User: What surface of the target, a blue (type 1) copper domain protein from Sphingomonadales, does this nanobody cover at the outset? Here are the two chains, each numbered sequentially from its first residue.
Target sequence: MADAQVVEVELSNFDFTPSTIRLDADKAYALHIVNTASGGHDFTAPEFFAASRVAPEDVASVRDGQVELGGGQTATIHLVPSAGTFSLICTHTGHALLGMKGTIVVS
Starting nanobody: QVQLVESGGGLVQAGGSLRLSCAASGITVSDTLTAWYRQDPGKQRALVARISILGFTYYDDSVKGRFTISRDNAKNTVHLQMNSLKPEDTAVYYCNAKIIETGRDYWGQGTQVTVSS

Co-folded model of the target and the binder:
């Protein structure tokens, strides 16, 4: 995992940036998630995480397919994803309706 | 060998400005999560500002609009522009760089900022 490619995603009010995350299947990644807002956001993609091999040290950070971050927090999840197209949302009340949605494309 | 060397601290009157610099060697700052922390006597270091590898910035609410973090990739240097300084900003300021892939942190030795009323 030390040689994993870094992919960074910003959580903001009310976006994922980038909103489409493109990964290669069966390649090791360090998924670096940064919350630049002062309020809480989450990175929720249960099907993506279930289809990925998540490093044992990071499993506790992904609860029910979700990474929760308070204002200004970051997380890094080391994983190897499987091919597929997966939904990404923030589950905080109203955030997805405001546009906080994305897609993870693994090919 | 990794080194982070802070400079630009000092004594300034309230309302004034300082520019802190953090020169890095042994790592490339554009590949790291880089931050400025402050430490008050007897307290833990507190995050002031952070810049991510893609340039996303975060600021503590107490400094928003007054402080700006930036990165000069050509000089391998991170800066903190501190404007409209207040006596409450008095602290030792530390540069921090984290390697994303491994989570390993590096710290500078700190630079004193003192804001007189």
């Amino acid at each position: 995992m030390a040689d994993a490619q870094v992919v960074e995603v910003e959580l903001s009010n009310f976006d994922f940036t980038p909103s489409t995350i493109r990964l290669d299947a069966d390649k090791a990644y360090a998924l670096h998630i940064v919350n630049t807002a002062s309020g809480g956001h989450d990175f929720t993609a249960p099907e993506f995480f279930a289809a990925s091999r998540v490093a044992p040290e990071d499993v506790a950070s992904v609860r029910d397919g979700q990474v929760e971050l308070g204002g200004g927090q970051t997380a890094t999840i080391h994983l190897v994803p499987s091919a597929g197209t997966f939904s990404l949302i923030c589950t905080h009340t109203g955030h997805a309706l405001l546009g906080m949605k994305g897609t993870i494309v693994v090919s | 060998q990794v080194q982070l060397v802070e400079s630009g601290g000092g004594l300034v009157q309230a309302g004034g400005s300082l520019r802190l610099s953090c020169a890095a060697s042994g790592i490339t700052v554009s590949d790291t999560l880089t931050a400025w922390y402050r430490q008050d006597p007897g307290k833990q270091r507190a995050l002031v500002a952070r810049i991510s590898i893609l340039g996303f910035t975060y600021y503590d609410d107490s400094v928003k609009g007054r402080f700006t973090i930036s990165r000069d990739n050509a000089k391998n240097t991170v800066h903190l522009q501190m404007n409209s300084l207040k006596p409450e900003d008095t602290a030792v300021y530390y540069c921090n760089a984290k390697i994303i892939e491994t989570g390993r942190d590096y710290w500078g030795q700190g630079t004193q900022v003192t804001v007189s009323s």

Model: It covers a patch made mostly of β-strand residues. The nanobody's CDR2 does much of the work. Ser52 hydrogen-bonds to the target's Glu8, and Ile53 and Leu54 reach Glu8 through their backbones. Phe56 packs on target Glu8, Glu10, Thr17 and Val34, while Tyr58 covers Thr36 and Gly72. Arg50 hydrogen-bonds to the backbone of Gly72. In CDR3, Ile100 packs on Val6 and His32, and Glu101 packs on Val6 and makes a backbone hydrogen bond to His78. Every pose and every verdict on binding here comes from computation; none has been measured.

User: Take Ser52→Arg + Phe56→Leu, both in CDR2. Is this design a gain, a loss, or neutral for binding?

Model: A predicted loss, and a large one. The model no longer settles on a pose, so the new contacts can't be read. At risk are Ser52's hydrogen bond to Glu8 and Phe56's broad packing. Leucine is still hydrophobic but lacks the aromatic ring, which may matter; the pair can't be separated. The starting design stays the best design so far.

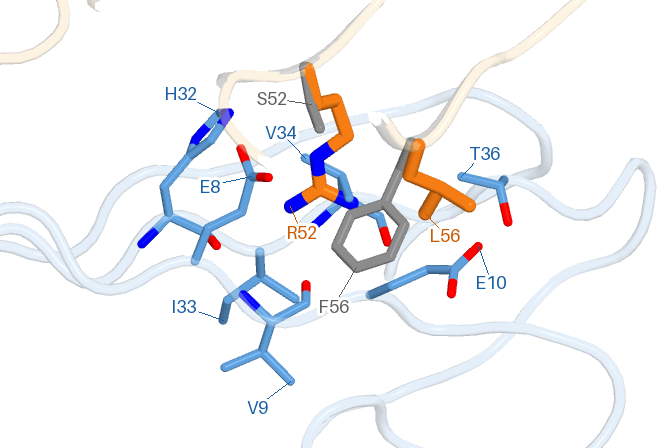
Ser52→Arg and Phe56→Leu laid onto the earlier design's pose, with old side chains gray, new ones orange and target residues, including Glu8, Glu10 and Val34, blue. Only one of the repeated predictions is pictured each time, with dashes for its possible hydrogen bonds; only those that persist from model to model count as bonds in the text.

User: Might Phe56→Lys + Tyr58→Ser, again in CDR2, be expected to bind the target more poorly?

Model: Yes, much more poorly, by prediction. No reliable pose emerges. Both substitutions remove an aromatic ring, one from beside Val34 and Glu10, the other from over Thr36 and Gly72. Losing that flat hydrophobic cover is a likely cause, though the shares are unknown. The starting design is kept.

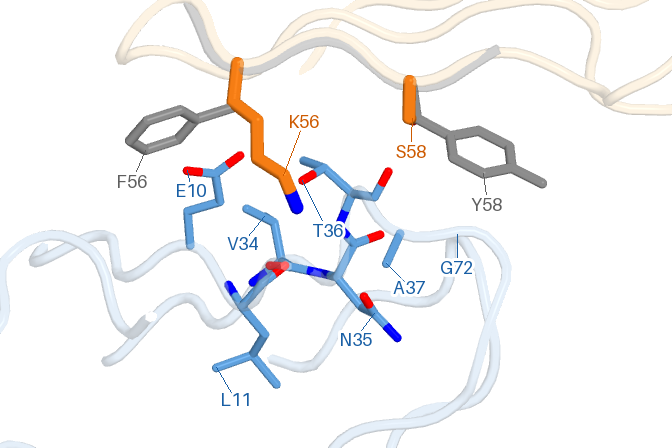
Phe56→Lys and Tyr58→Ser laid onto the earlier design's pose, near target residues Glu10, Val34, Thr36 and Gly72.

User: Explain how Gly103→Lys, in CDR3, changes binding.

Model: It is predicted to erode binding badly. Gly103 has no steady contact with the target, so no obvious interaction is given up. The modelled complex becomes uncertain, and the contacts don't say why. The starting design remains the reference.

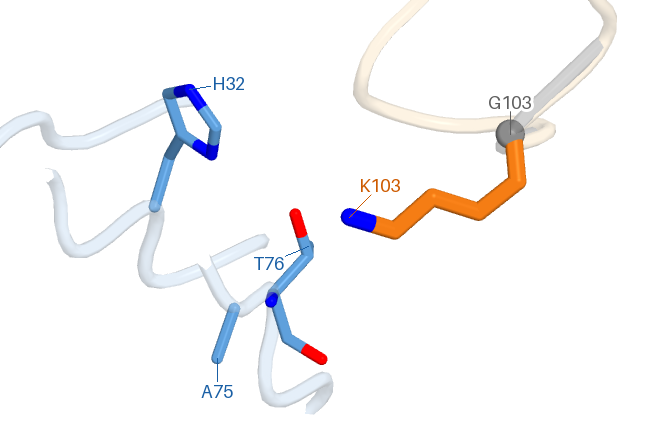
Gly103→Lys laid onto the earlier design's pose, near target residues His32, Ala75 and Thr76.

User: Is Leu33→Thr + Thr102→Val, one in CDR1 and one in CDR3, better, worse, or the same as the best design so far?

Model: Far worse, according to the predictions. Leu33 only grazes target His32 and Thr74, and Thr102 has no lasting contact, yet confidence in the pose disappears. Little visible contact was there to lose, so the result stays unexplained. The starting design carries on.

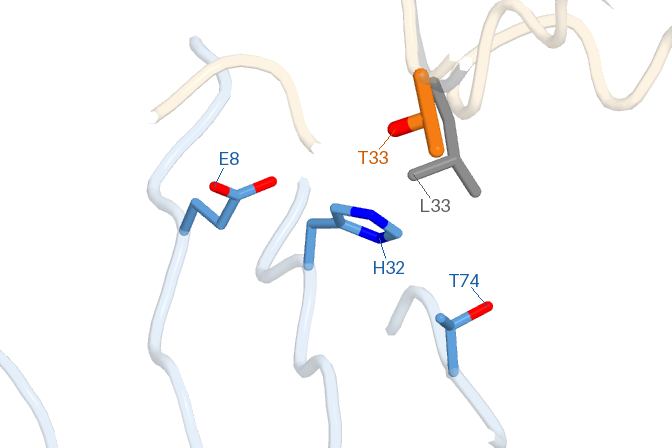
Leu33→Thr laid onto the earlier design's pose, near target residues Glu8, His32 and Thr74.

User: Next is Tyr58→Gln alone, in CDR2. Gain, loss, or neutral?

Model: Loss, predicted to be large. Tyr58 packs on the target's Thr36 and Gly72; with glutamine, the placement of the binder is no longer dependable. Glutamine has length but no aromatic ring, which may be what this spot misses. The starting design still leads.

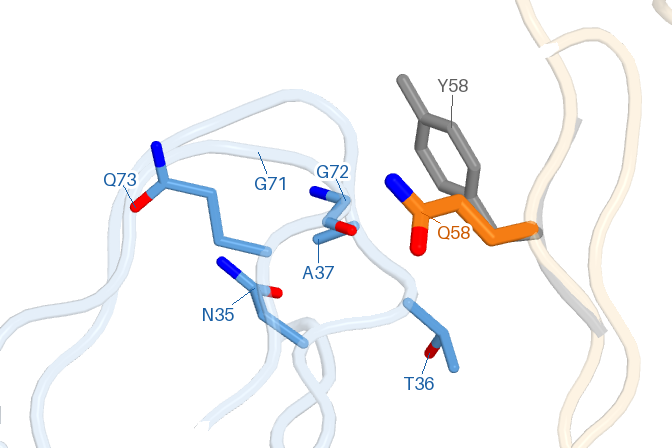
Tyr58→Gln laid onto the earlier design's pose, near target residues Thr36, Ala37, Gly71 and Gly72.

User: Might Phe56→Glu + Ile100→Gln, spanning CDR2 and CDR3, be expected to bind more poorly?

Model: Yes, far more poorly in the predictions, with no trustworthy pose. Phe56 sits beside target Glu8 and Glu10, so a glutamate there probably invites charge repulsion. Ile100 packs on Val6 and His32, and its replacement is polar. The design doesn't show which change costs more. Neither is carried forward.

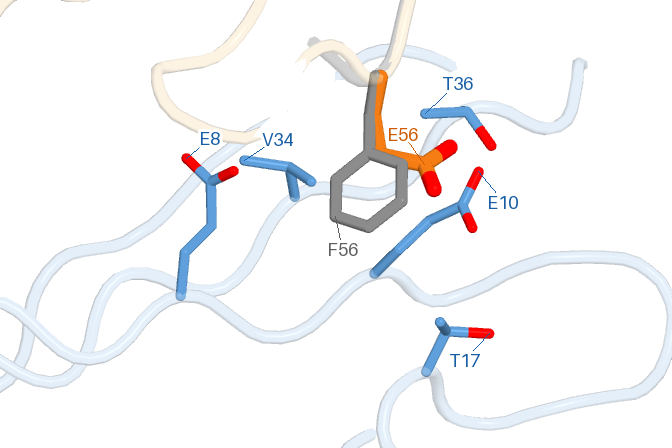
Phe56→Glu laid onto the earlier design's pose, near target residues Glu8, Glu10, Thr17 and Val34.

User: Explain what Phe56→Val + Glu101→Leu, in CDR2 and CDR3, does to binding.

Model: It is predicted to weaken binding greatly. The complex can't be placed with confidence. Valine is hydrophobic but much smaller than phenylalanine, so it probably covers less of Glu8, Glu10, Thr17 and Val34. Glu101's packing on Val6 and backbone bond to His78 are also in doubt, and the effects stay entangled. The starting design stands.

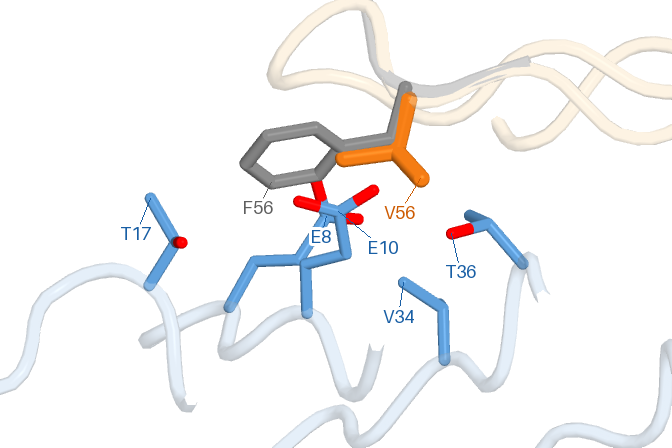
Phe56→Val laid onto the earlier design's pose, near target residues Glu8, Glu10, Thr17 and Val34.

User: Is Ser52→Gly, in CDR2, better, worse, or the same as the best design so far?

Model: Much worse, as modelled. Ser52 hydrogen-bonds to the target's Glu8. Glycine has no side chain to do that, a plausible reason for the loss of a confident pose. This substitution is alone, so the predicted drop belongs to it. The starting design is retained.

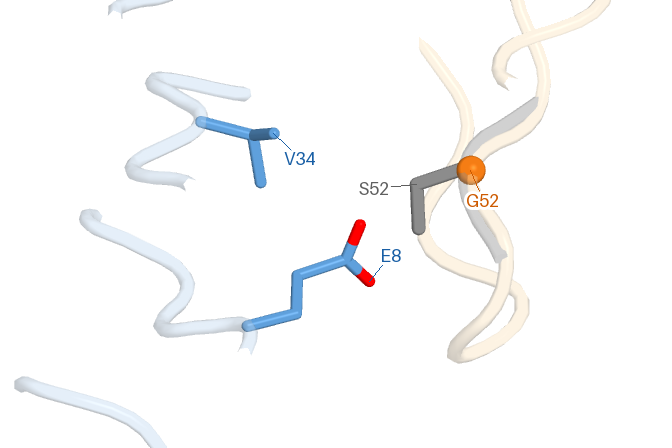
Ser52→Gly laid onto the earlier design's pose, near target residues Glu8 and Val34.

User: Consider Glu101→Arg + Gly103→Lys, both in CDR3. Gain, loss, or neutral?

Model: A predicted gain. Arg101 packs on Ala2, Ala4 and Val6 and keeps the backbone hydrogen bond to His78. Lys103 forms a salt bridge with target Asp58, packs on Thr76 and hydrogen-bonds to its backbone. Opposite charges probably help at Asp58. Yet lysine alone at 103 ranked far worse, so the benefit may depend on the pair. Both substitutions carry forward in the new best design.

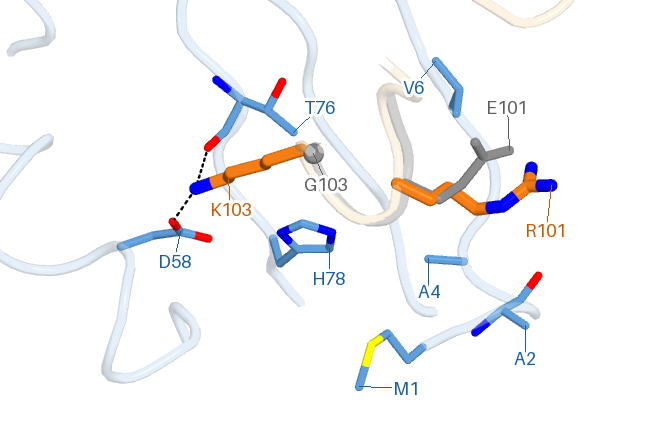
Glu101→Arg and Gly103→Lys, near target residues Ala2, Val6, Asp58, Thr76 and His78.

User: Might Tyr58→Gln, now on that updated design, be expected to bind more poorly?

Model: Yes, far more poorly, by prediction. This time the pose can be read: Gln58 still packs on Thr36 and Gly72, but the binder's Phe56 loses its contact with Val34. Missing aromatic surface could contribute, though these modest contact changes don't fully explain so large a drop. Tyr58 stays.

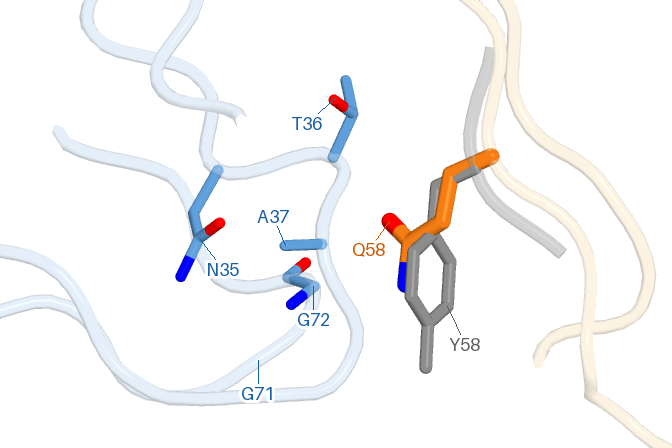
Tyr58→Gln, near target residues Thr36, Ala37, Gly71 and Gly72.

User: Explain how Ile53→Leu + Lys98→Phe, in CDR2 and CDR3, changes binding.

Model: It is predicted to reduce binding, though less drastically than many of the changes above. Leu53 keeps its packing on Val6 and backbone hydrogen bond to Glu8. Phe98 adds only a light touch on Thr76, while Phe56 drops Val34. That lost packing may be part of the cost, but neither substitution can be blamed alone. The best design so far is unchanged.

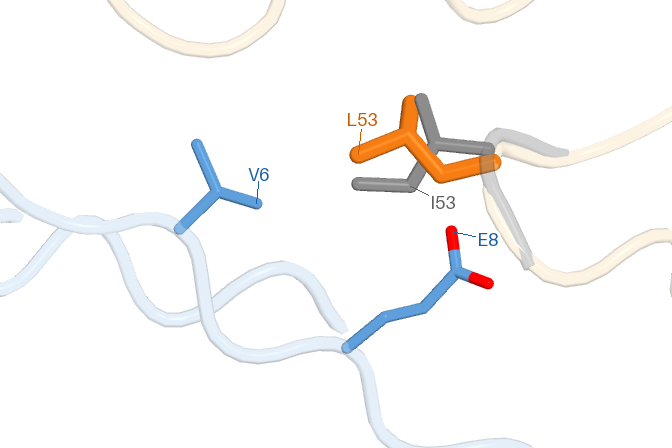
Ile53→Leu, near target residues Val6 and Glu8.

User: Is Leu33→Ile, in CDR1, better, worse, or the same as the best design so far?

Model: Worse, the predictions say. Leu33 packs on Thr74 in the current best design; Ile33 packs on His32 instead. The two side chains are alike in size and polarity, and the contacts don't show why the swap costs anything. Leu33 remains.

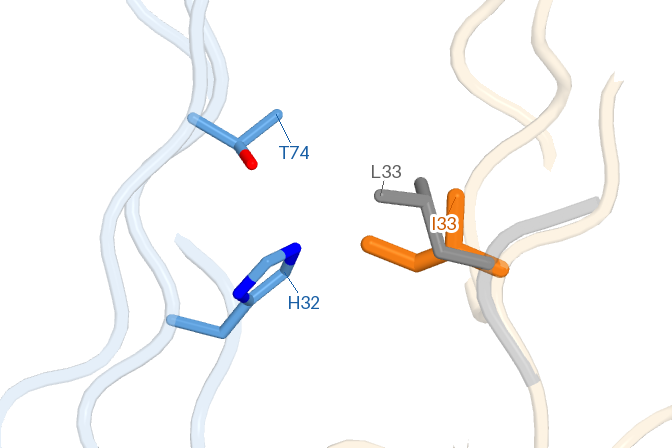
Leu33→Ile, near target residues His32 and Thr74.

User: What about Leu33→Glu at that same position: gain, loss, or neutral?

Model: Gain, as predicted. Glu33 hydrogen-bonds to target His32 and Thr74 while still packing on Thr74, and Ile100 picks up contact with Thr76. A polar end with some reach probably suits these polar neighbors better than a purely hydrophobic chain. Glu33 joins Arg101 and Lys103 in the new best design.

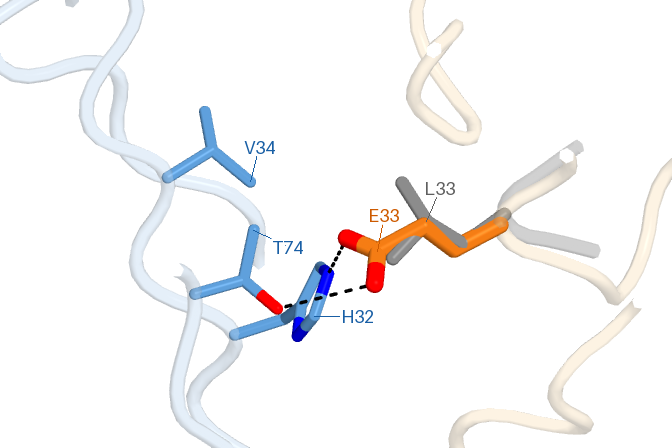
Leu33→Glu, near target residues His32, Val34 and Thr74.

User: Might Glu33→Gln + Tyr58→Ile, in CDR1 and CDR2, be expected to bind more poorly?

Model: Yes, by a wide predicted margin. Gln33 keeps the hydrogen bond to His32 but loses Thr74. Ile58 still packs on Thr36 and Gly72 but not Gly71, and the binder's Asp61 loses its hydrogen bond to Ser38. Arg101's new packing on Asp3 doesn't make up for this. Loss of the ring at 58 is a reasonable suspect, not a proven one. Glu33 and Tyr58 stay.

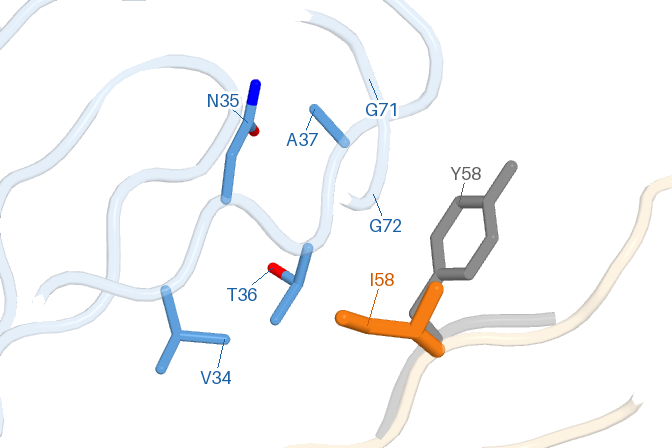
Tyr58→Ile, near target residues Val34, Thr36, Ala37, Gly71 and Gly72.

User: Explain how Leu54→Val + Thr57→Gln, both in CDR2, changes binding.

Model: It leaves predicted binding about as it was. Val54 keeps both the packing on Glu8 and the backbone hydrogen bond to it, and residue 57 still only brushes Thr36. Glu33 trades its Thr74 contacts for packing on His32. Preserved contacts at 54 fit the small effect. The substitutions are not carried forward.

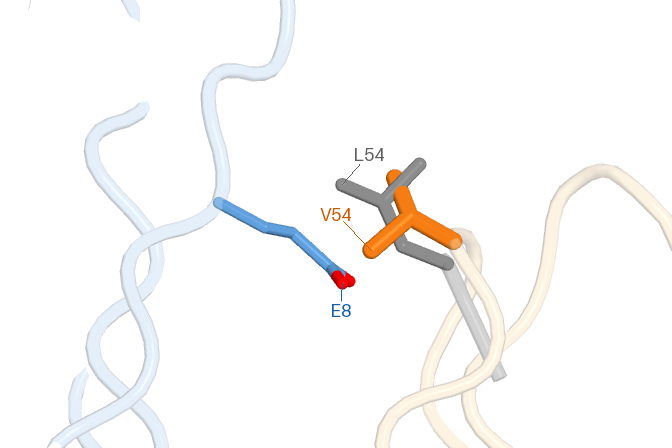
Leu54→Val, near target residue Glu8.

User: Is Ile100→Tyr, in CDR3, better, worse, or the same as the best design so far?

Model: Far worse, in the model's estimate. Ile100 packs on Val6, His32 and Thr76; with tyrosine, no pose holds up. Tyrosine is bulkier and more polar, so it may not fit where isoleucine does. Ile100 is kept.

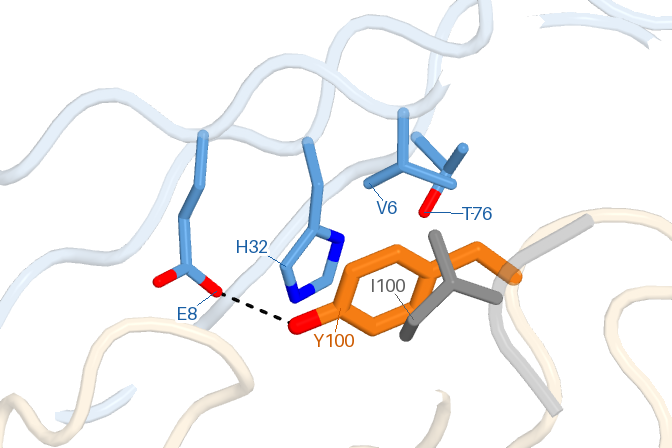
Ile100→Tyr laid onto the earlier design's pose, near target residues Val6, Glu8, His32 and Thr76.

User: Now Phe56→Leu + Tyr58→Glu, in CDR2. Gain, loss, or neutral?

Model: Loss, and a large one by prediction. Phe56 packs on Glu10 and Val34, and Tyr58 on Thr36, Gly71 and Gly72, but the new arrangement is too uncertain to read. Two aromatic rings go at once, a likely weakness, with no way to divide the damage. Both aromatics remain.

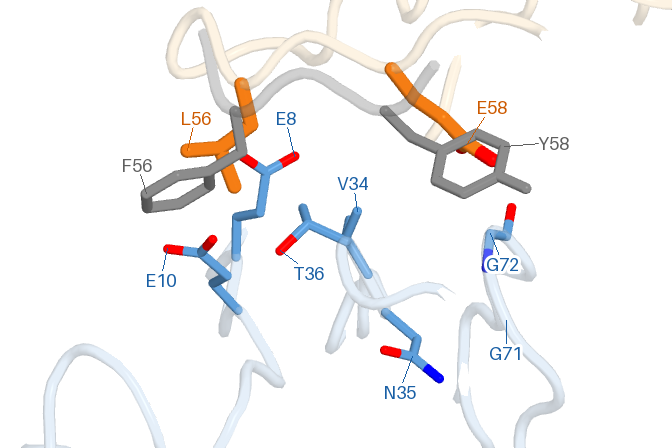
Phe56→Leu and Tyr58→Glu laid onto the earlier design's pose, near target residues Glu10, Val34, Thr36 and Gly72.

User: Might Ile53→Leu + Thr57→Ile, also in CDR2, be expected to bind more poorly?

Model: No; better binding is predicted. Leu53 adds packing on Val6 and keeps its backbone hydrogen bond to Glu8, while Ile57 still just skims Thr36. Elsewhere, Leu47 packs on Gly72, but Ile100 loses Thr76 and Glu33 sits near the like-charged Glu8. Extra hydrophobic contact may outweigh those costs, though the pair shares the credit. Both substitutions enter the new best design.

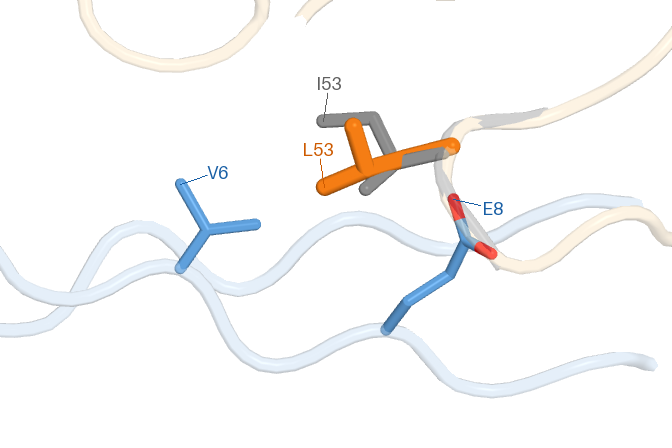
Ile53→Leu, near target residues Val6 and Glu8.

User: Explain how Leu54→Lys + Arg101→His, in CDR2 and CDR3, changes binding.

Model: Predicted binding stays about the same. Lys54 keeps the packing on Glu8 and the backbone hydrogen bond to it. His101 packs on Ala2, Ala4 and Val6, and keeps its hydrogen bonds to the backbone of Ala4 and, through its own backbone, to His78. Such well-preserved contacts fit a neutral result. Leu54 and Arg101 stay.

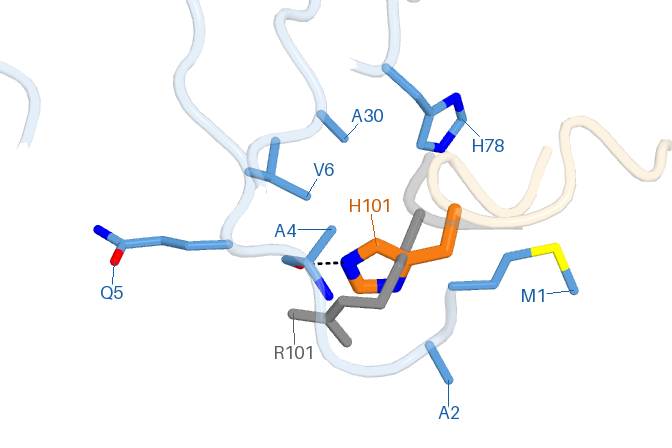
Arg101→His, near target residues Ala2, Ala4, Val6 and His78.

User: Which design is best overall, and what does it contain?

Model: The one that brought in Leu53 and Ile57. It also carries Glu33, Arg101 and Lys103, and it is predicted to bind far better than the starting nanobody.
Best design: QVQLVESGGGLVQAGGSLRLSCAASGITVSDTETAWYRQDPGKQRALVARISLLGFIYYDDSVKGRFTISRDNAKNTVHLQMNSLKPEDTAVYYCNAKIIRTKRDYWGQGTQVTVSS

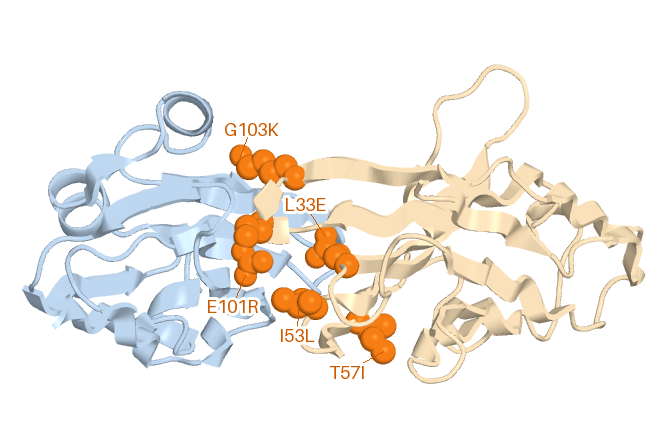
The whole final complex, with the target pale blue, the binder pale orange and the side chains that differ from the start shown as orange spheres.

User: So what does this target want from a binder?

Model: The predictions favor aromatic side chains at 56 and 58, over the strand residues around Glu10 and the Thr36–Gly72 area. Every replacement there ranks far worse, though only Tyr58→Gln was isolated; Phe56 always changed with a partner. They favor a small polar serine at 52, facing Glu8, and isoleucine at 100, against Val6 and His32.

At 33, glutamate is favored beside His32 and Thr74, while isoleucine ranks worse. At 103, lysine can pair with Asp58, but it is favored only together with Arg101. Histidine at 101 looks comparable to arginine, though it was seen only alongside Lys54. Leucine at 53 is less certain: it appears in one better pair and one worse pair. Position 54 seems tolerant, perhaps because its backbone bond to Glu8 survives each change.

What to avoid, on these predictions, is stripping the aromatics from 56 and 58, removing the serine side chain at 52, or putting glutamine or tyrosine at 100. Negative charge near Glu8 and Glu10 also deserves caution, even though Glu33 is tolerated. Arg50, which hydrogen-bonds to the backbone of Gly72, never changed, so its importance remains untested.